# Replacements in a nanobody against a Flavobacteriaceae N-acetyltransferase

The target is an N-acetyltransferase from Flavobacteriaceae, or possibly one domain of it: MNFDLQPFLENDLVTIRPLRGEDFEDLFKVASDSLIWEQHQNKDRYILKEFNRFFEESLASRGALLIQDRQSKNVVGSSRFKIVDEIDSVVEIGWSFLARHYWGGLYNREIKKLMVNYALKSCRNVVFYVHPKNFRSQRALEKIGAKRLNETEKTWVLPEEEGITYVIWSPL

The starting nanobody, numbered sequentially along its chain, is: QVQLQESGGGLVQAGGSLRLSCAVSGITLSSYAMYWYRQAPGKQRELVAIIFRGGFARYADSAKGRFTISRDNTKNTVYLQMDNLKPEDTAVYYCNAKGKYDTYWGQGTQVTVSS

Here is the predicted structure of the unmutated complex.
Amino acid sequence: MNFDLQPFLENDLVTIRPLRGEDFEDLFKVASDSLIWEQHQNKDRYILKEFNRFFEESLASRGALLIQDRQSKNVVGSSRFKIVDEIDSVVEIGWSFLARHYWGGLYNREIKKLMVNYALKSCRNVVFYVHPKNFRSQRALEKIGAKRLNETEKTWVLPEEEGITYVIWSPL
Amino acid sequence: QVQLQESGGGLVQAGGSLRLSCAVSGITLSSYAMYWYRQAPGKQRELVAIIFRGGFARYADSAKGRFTISRDNTKNTVYLQMDNLKPEDTAVYYCNAKGKYDTYWGQGTQVTVSS
């Protein structure tokens, strides 16, 4: 499959572009809010050393993206594309977080719409892996129509045995 | 050499059921995403169902709720269970295997649904 992991995308609310090394400080201002991470497996990402490790991994993935508010240009957060399986045509959207003042409104849905619809031009399945205790992310995915895979629907599972897999295969 | 052999087609009355099989040789089924297509006379071939290597299935709108795709990797066989058949389901049904670098087609099996 021919899939560009780091596109430039935009709509009325946000722009999305490749993550760059110089984005560290602006993104850390968002990530340093400990309340973002409470339901995540990695609850310590608000700490500078932990975020630096996460940020370096994001750059090394060559799939990480910076999300900015289209009007204010403020950093909203980050997300990442990853090719999971070329045969089954699966792309993951993950490693996502947003500044808390963007929660509960239209931003998460519009960001997912941009990323999902872009990915579905080149793949058949968009997946999300969610921690079982990340109830906020589970509810958000179900609201946009993602289907939770059951135990007999195998194998796009990350190495973490406790993860929940959601899939989207139609444009939002 | 790789062969995909469809079977289980035939003549059936509307409302009836058929189960198609695709027996695969020369490749290991678990390395492939498996597809059913169909082609009615004078029409373009259309996707009916997909079963991915992970076991997740996806259906065309015309097949949802009536057809079920499944795979048995130990028997190297893919199935299409077709229920509540309609005359518009009349077509040649083709099995298709898609791997990372290769694609294989069966010769097809005729399904005819009478009123």
């Amino acid at each position: 499959m021919n899939f560009d992991l780091q596109p430039f995308l935009e709509n009325d609310l946000v722009t999305i572009r490749p993550l760059r090394g110089e984005d560290f400080e602006d993104l850390f201002k968002v990530a340093s809010d400990s309340l973002i991470w409470e339901q995540h497996q990695n609850k310590d990402r608000y700490i500078l050393k932990e975020f630096n490790r996460f940020f370096e991994e994001s750059l090394a993935s060559r799939g990480a993206l910076l999300i900015q508010d289209r009007q204010s240009k403020n950093v909203v957060g980050s997300s990442r594309f990853k090719i999971v399986d070329e045969i089954d045509s699966v792309v993951e959207i993950g490693w996502s977080f947003l500044a808390r003042h963007y929660w509960g409104g239209l931003y998460n849905r519009e960001i997912k719409k941009l990323m999902v619809n872009y990915a579905l031009k080149s793949c058949r399945n968009v997946v999300f892996y969610v921690h079982p205790k990340n109830f906020r992310s589970q509810r958000a995915l179900e609201k946009i129509g993602a289907k939770r895979l059951n135990e007999t629907e195998k194998t796009w599972v990350l190495p973490e045995e406790e993860g929940i897999t959601y899939v989207i295969w139609s444009p939002l | 050499q790789v062969q995909l052999q469809e079977s289980g087609g035939g003549l059936v009355q509307a409302g009836g059921s058929l189960r198609l099989s695709c027996a695969v040789s020369g490749i290991t089924l678990s390395s492939y995403a498996m597809y059913w297509y169909r082609q009615a006379p004078g029409k373009q071939r259309e996707l009916v169902a997909i079963i991915f290597r992970g076991g997740f299935a996806r259906y065309a709108d015309s097949a949802k709720g009536r057809f079920t795709i499944s795979r048995d990797n130990t028997k190297n066989t893919v199935y299409l269970q077709m229920d509540n058949l309609k005359p518009e389901d009349t077509a040649v049904y083709y099995c298709n295997a898609k791997g990372k670098y290769d694609t294989y087609w069966g010769q097809g099996t005729q399904v005819t649904v009478s009123s």

All structures and binding effects described here are computed predictions rather than measurements.

## Round 1: Ala33Arg and Lys100Glu

For Ala33Arg with Lys100Glu, predicted binding to the target is far lower. In the starting design, Ala33 in CDR1 grazes the target's Ile87 and Asp88, while Lys100 in CDR3 rests against Ile87. The variant has no reliable pose. Added bulk at 33 or a negative charge near an acidic target loop could be responsible, but the pair cannot be separated. The starting design remains the running best.

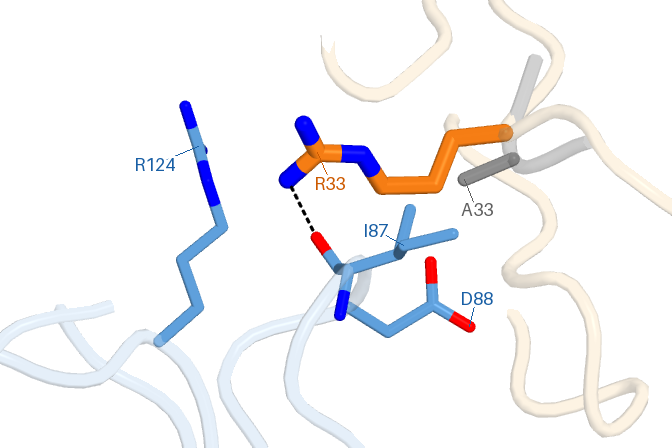
Ala33Arg near the target's Ile87, Asp88 and Arg124, with the old side chain gray, the new one orange and target residues blue. Here and below, any dashes link polar atoms that lie close in one sampled model; the text counts only contacts that most of the models share.

## Round 2: Tyr32Asp

The predicted outcome of Tyr32Asp for engagement of the target is a large loss. Tyr32 in CDR1 only brushes the target's Ile87, yet without it the binder cannot be placed with confidence. Aspartate may be repelled by the target's Asp85, Glu86 and Asp88, or the tyrosine ring may support the binder's own loop. Tyr32 stays.

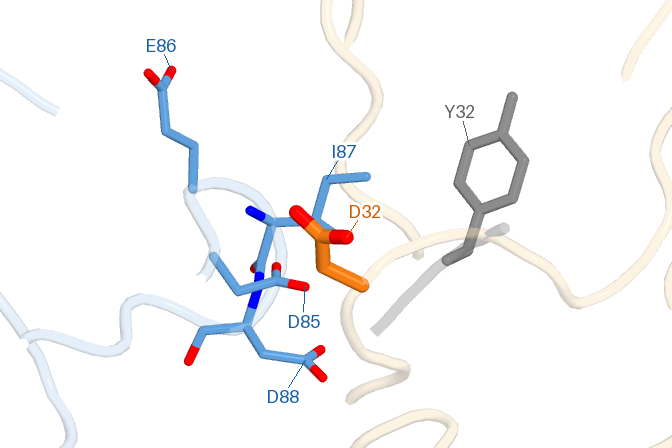
Tyr32Asp, laid onto the earlier design's pose, with target residues Asp85, Glu86, Ile87 and Asp88.

## Round 3: Ala33Arg and Gly99Leu

Ala33Arg with Gly99Leu is a large loss for predicted binding. Ala33 and CDR3's Gly99 both lie at the edge of the target's Ile87, and enlarging them leaves no dependable model of the complex. Crowding is a plausible cause. Arg33 also appears in round 1, but is never tried alone, so it is only a suspect. Neither replacement is kept.

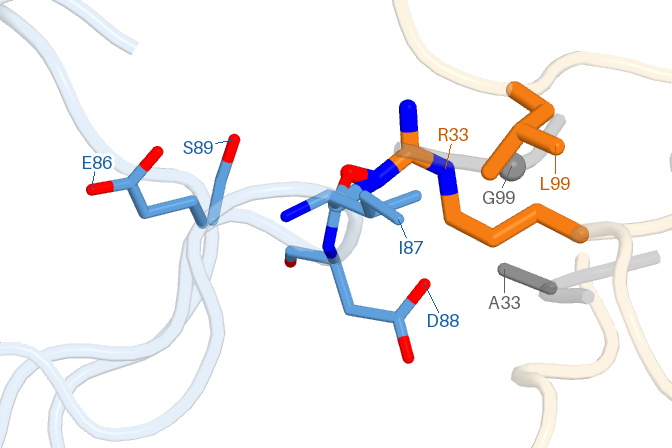
Ala33Arg and Gly99Leu with the target's Glu86, Ile87, Asp88 and Ser89.

## Round 4: Phe52His and Gly54Leu

Phe52His with Gly54Leu yields a binder that, compared to the running best, is expected to grip the target far less firmly. In CDR2, Phe52 lies against the target's Asp88, Asn125 and Trp156, and Gly54 skims Asp88. No convincing pose emerges for the variant. Histidine offers less hydrophobic surface, and leucine may restrict a backbone that glycine leaves flexible. Both are dropped.

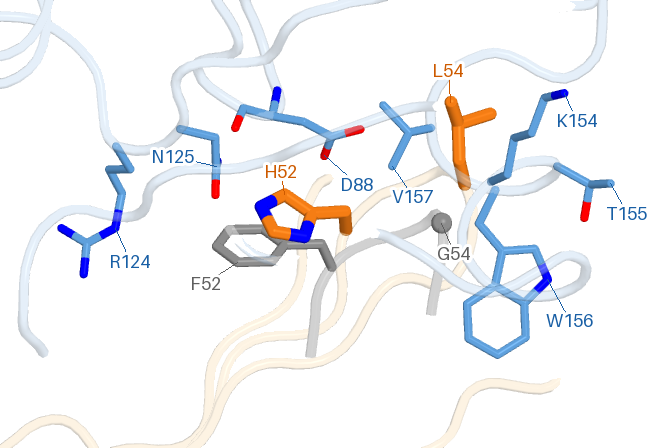
Phe52His and Gly54Leu with target residues including Asp88, Arg124, Asn125 and Trp156.

## Round 5: Phe56Ile

For Phe56Ile, predicted binding to the target is higher. Phe56 in CDR2 spreads across the target's Leu149, Glu153, Trp156, Val167 and Trp169, whereas isoleucine packs only against Glu153 and Trp156. The contacts alone do not explain the gain. Perhaps a compact, branched side chain keeps the patch hydrophobic while letting neighboring residues settle more comfortably. This variant becomes the running best.

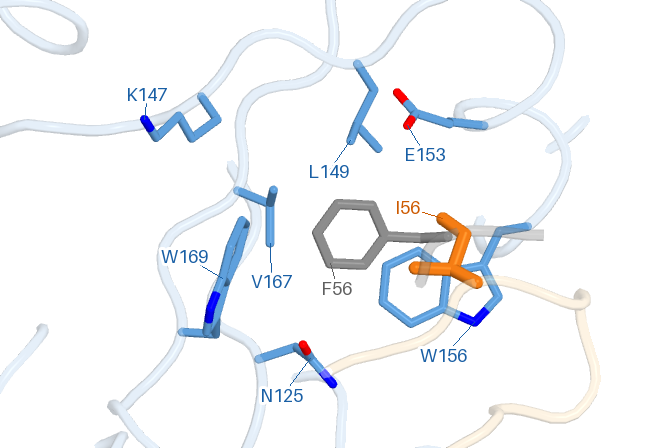
Phe56Ile with target residues including Leu149, Glu153, Trp156, Val167 and Trp169.

## Round 6: Gly54Asp and Tyr59Arg

The computed outcome of Gly54Asp with Tyr59Arg for engagement of the target is a large loss. Both sit in CDR2, where Gly54 lightly touches the target's Asp88 and Trp156, and Tyr59 just reaches Leu172. The variant's placement is uncertain. An aspartate beside Asp88 could bring repulsion, though Arg59 may also contribute. The running best is unchanged.

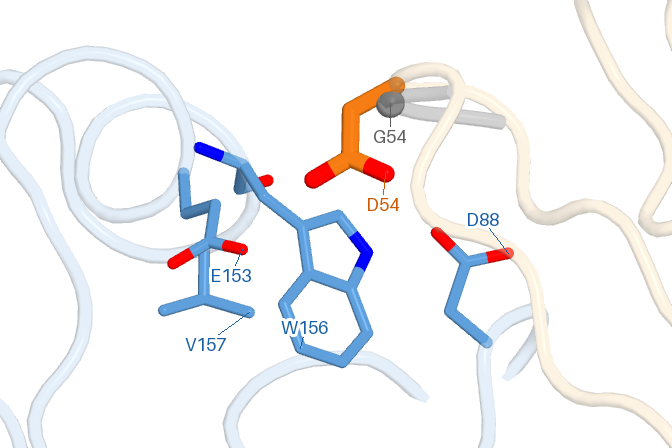
Gly54Asp, laid onto the earlier design's pose, with the target's Asp88, Glu153, Trp156 and Val157.

## Round 7: Arg58Lys

Arg58Lys is a loss for predicted binding. In the running best, CDR2's Arg58 hydrogen-bonds to the target's Asn125 and lies against Trp169 and Leu172. Lysine keeps that packing but bonds to the backbone of Ser170 instead, and the binder's Ile56 picks up contact with Leu149. Since the charge is preserved, the difference may lie in arginine's broad, flat guanidinium group, which suits aromatic neighbors. Arg58 stays.

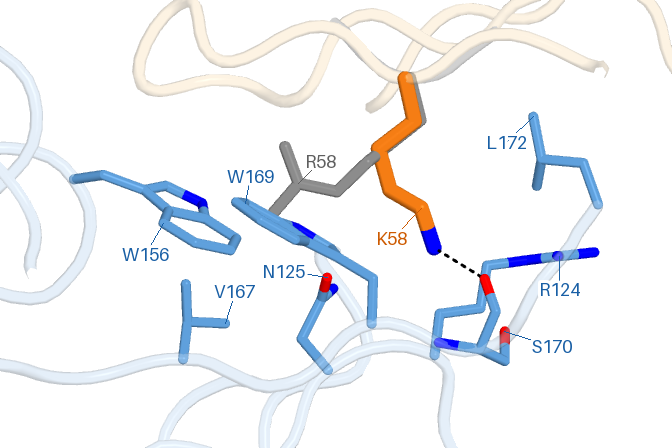
Arg58Lys with target residues including Asn125, Trp169, Ser170 and Leu172.

## Round 8: Lys98Met

Lys98Met yields a binder that, compared to the running best, is predicted to grip the target about as firmly. At this CDR3 position, lysine and methionine alike make only glancing contact with the target's Ile87. The charge therefore seems to matter little here. With no gain, the replacement is not carried forward.

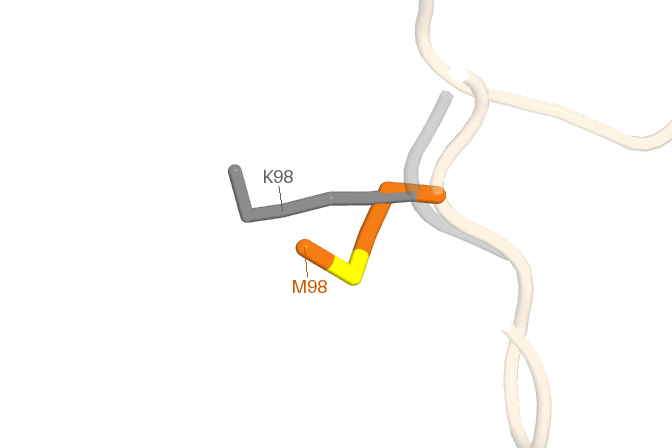
Lys98Met, with no target residue close enough to be drawn.

## Round 9: Ser31Thr and Arg58Asn

For Ser31Thr with Arg58Asn, modelled binding to the target is far lower. Position 31 in CDR1 grazes the target's Ile87 with either side chain. Asn58 still meets Trp169 and Leu172, but the hydrogen bond to Asn125 is gone. Shortening and neutralizing residue 58 is the likelier cause, although Thr31 is not tested separately. Both are discarded.

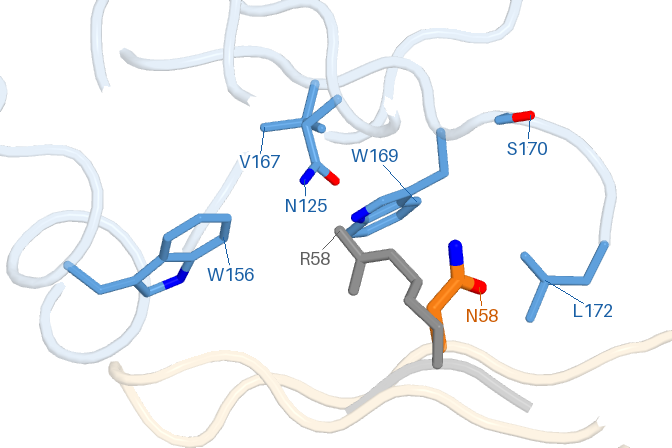
Arg58Asn with target residues including Asn125, Trp169 and Leu172.

## Round 10: Phe52His

The predicted outcome of Phe52His alone for engagement of the target is a large loss. Phe52 here contacts the target's Asp88, Arg124, Asn125 and Trp156. Histidine retains Asp88 and Trp156 but no longer packs against Arg124 or Asn125. It adds a hydrogen bond to Asp88, and the binder's Arg58 gains one to the Ser170 backbone. These apparently cannot make up for a smaller ring that fills the site less well. Phe52 stays.

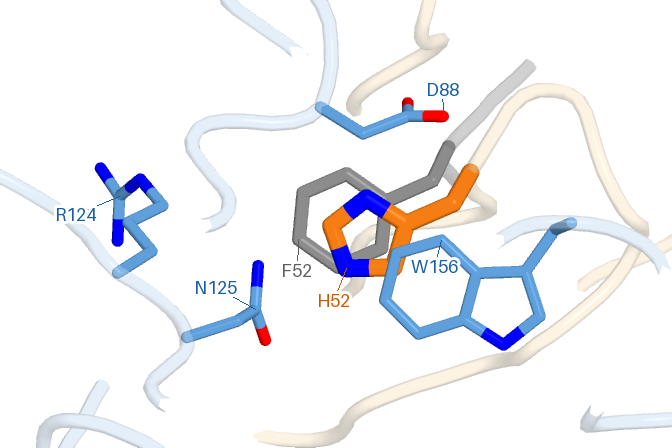
Phe52His with the target's Asp88, Arg124, Asn125 and Trp156.

## Round 11: Gly54Glu and Arg58Thr

Gly54Glu with Arg58Thr is a large loss for computed binding. Glutamate brings negative charge to a position bordering the target's Asp88 and Trp156. Threonine replaces the long side chain that reaches Asn125, Trp169 and Leu172. Either could be harmful, and without a trustworthy pose the new contacts are unknown. Neither is adopted.

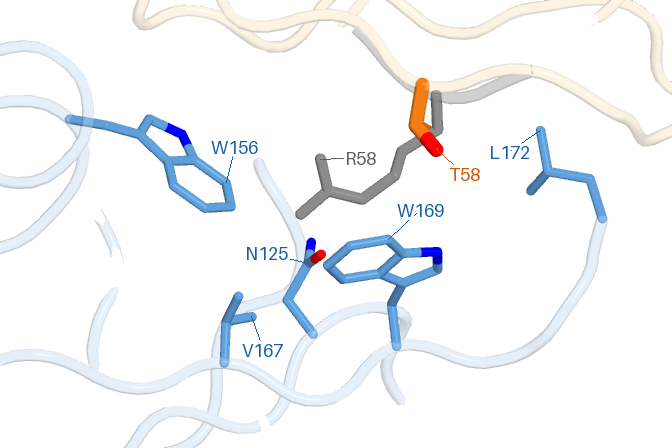
Arg58Thr, laid onto the earlier design's pose, with target residues including Asn125, Trp169 and Leu172.

## Round 12: Arg58Tyr

Arg58Tyr yields a binder that, compared to the running best, is predicted to grip the target far less firmly. A ring might seem a good partner for the target's Trp169 and Leu172, but the variant finds no well-defined pose. Tyrosine lacks arginine's charge and flexibility, and may be unable to combine that packing with a hydrogen bond such as the one to Asn125. Arg58 is retained.

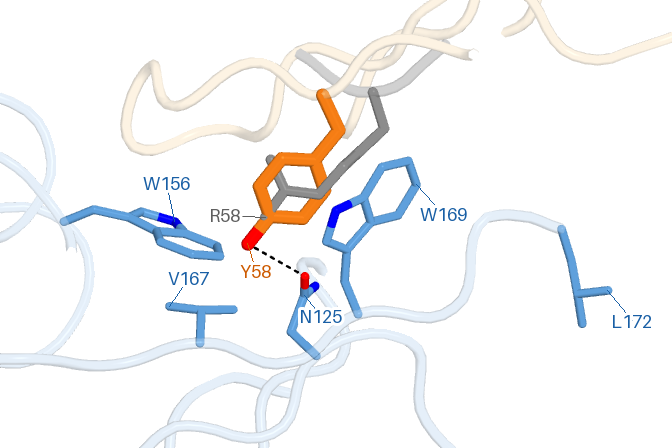
Arg58Tyr with the target's Asn125, Trp156, Val167, Trp169 and Leu172.

## Round 13: Ile50Leu and Phe52Leu

For Ile50Leu with Phe52Leu, expected binding to the target is far lower. At position 50 in CDR2, leucine keeps isoleucine's contact with the target's Arg124 but loses Leu172. Leu52 holds on to Asp88 and Trp156 while giving up Arg124 and Asn125, as histidine does. The binder's Arg58 also shifts its hydrogen bond from Asn125 to the Ser170 backbone. Hydrophobic character without the matching shape seems insufficient, though the loss cannot be assigned to either replacement. Both are set aside.

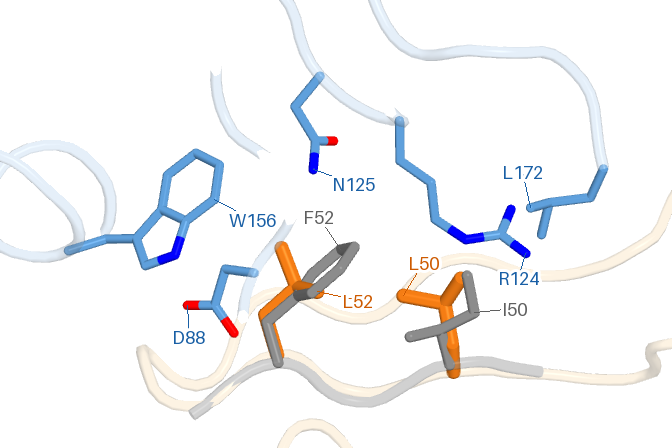
Phe52Leu and Ile50Leu with the target's Asp88, Arg124, Asn125, Trp156 and Leu172.

## Round 14: Phe52Tyr and Tyr59Ile

The predicted outcome of Phe52Tyr with Tyr59Ile for engagement of the target is an improvement. Tyr52 gives up contact with the target's Arg124, but keeps a full-sized ring against Asp88, Asn125 and Trp156 and adds a hydrogen bond to Asn125. The binder's Arg58 switches from Asn125 to the Ser170 backbone, and Ile56 now reaches Trp169. Position 59 merely brushes Leu172 before and after.

Arg58 also bonds to Ser170 in rounds 10 and 13, so that bond alone cannot account for the gain. Tyr52 taking over Asn125 is a plausible explanation, but a contribution from Ile59 cannot be excluded. Both replacements join Ile56 in the running best.

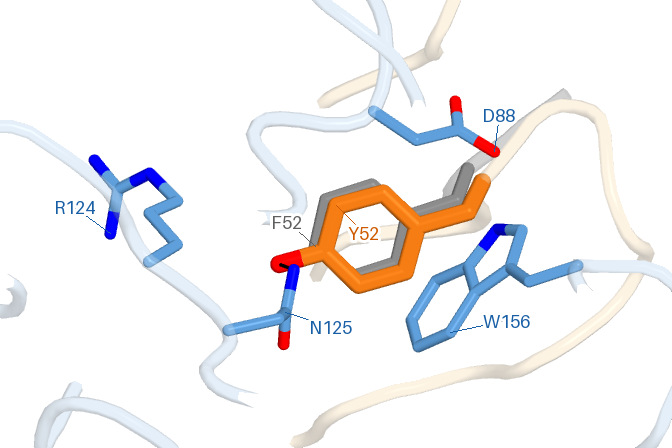
Phe52Tyr with the target's Asp88, Arg124, Asn125 and Trp156.

## Round 15: Arg58Lys

Arg58Lys, now in the Tyr52 design, is a loss for predicted binding. Lysine preserves packing against the target's Trp169 and Leu172 but drops the hydrogen bond to the Ser170 backbone. In round 7 it makes that bond and still falls short, which again suggests that arginine's shape matters as well as its bonding. Arg58 stays.

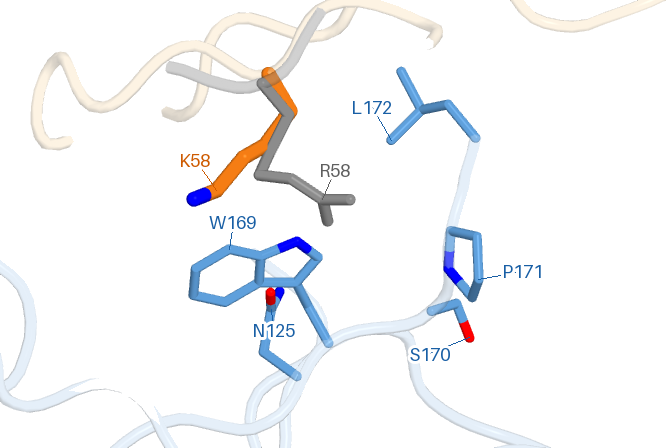
Arg58Lys with the target's Asn125, Trp169, Ser170, Pro171 and Leu172.

## The resulting design

The best design overall carries Phe52Tyr, Phe56Ile and Tyr59Ile: QVQLQESGGGLVQAGGSLRLSCAVSGITLSSYAMYWYRQAPGKQRELVAIIYRGGIARIADSAKGRFTISRDNTKNTVYLQMDNLKPEDTAVYYCNAKGKYDTYWGQGTQVTVSS

It is predicted to bind far better than the starting nanobody, with moderate confidence in the modelled interface.

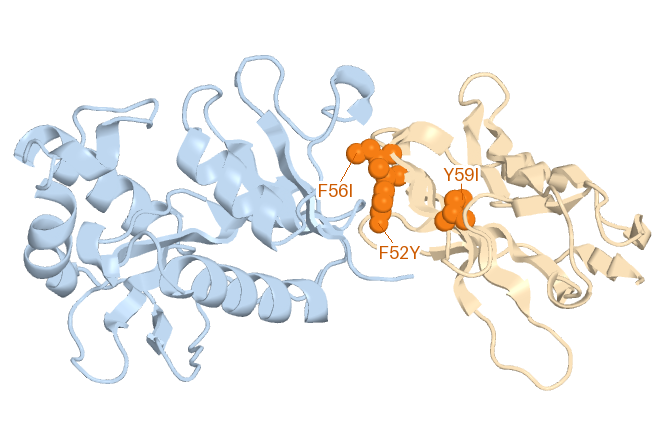
The whole final complex, with the target pale blue, the binder pale orange and side chains that differ from the start as orange spheres.

## What this target wants from a binder

The predictions favor an interface carried by CDR2. Position 52 suits a six-membered aromatic ring against the target's Asp88, Asn125 and Trp156, with tyrosine in the best design also hydrogen-bonding to Asn125. Position 56 favors isoleucine over phenylalanine beside Glu153, Trp156 and Trp169. Position 58 favors arginine, packed against Trp169 and Leu172 and bonded to the Ser170 backbone.

The binder's Arg53, never varied, forms salt bridges with the target's Asp85 and Asp88, packs against Ile87 and Asp88, and makes a backbone hydrogen bond to Asp88. Further support comes from the binder's Ile50 against Arg124 and Leu172, Tyr35 against Arg124, and Lys100 against Ile87. The binder's Lys98 ends up near the like-charged Arg124, although removing its charge in an earlier design makes little predicted difference.

The predictions disfavor histidine at 52, aspartate at 32 and even the conservative lysine at 58. More tentatively, since the evidence comes from paired replacements, they argue against leucine at 50 and 52, against enlarging Ala33, Gly54 or Gly99, and against acidic side chains at 54 or 100, near the target's acidic stretch from Asp85 to Asp88.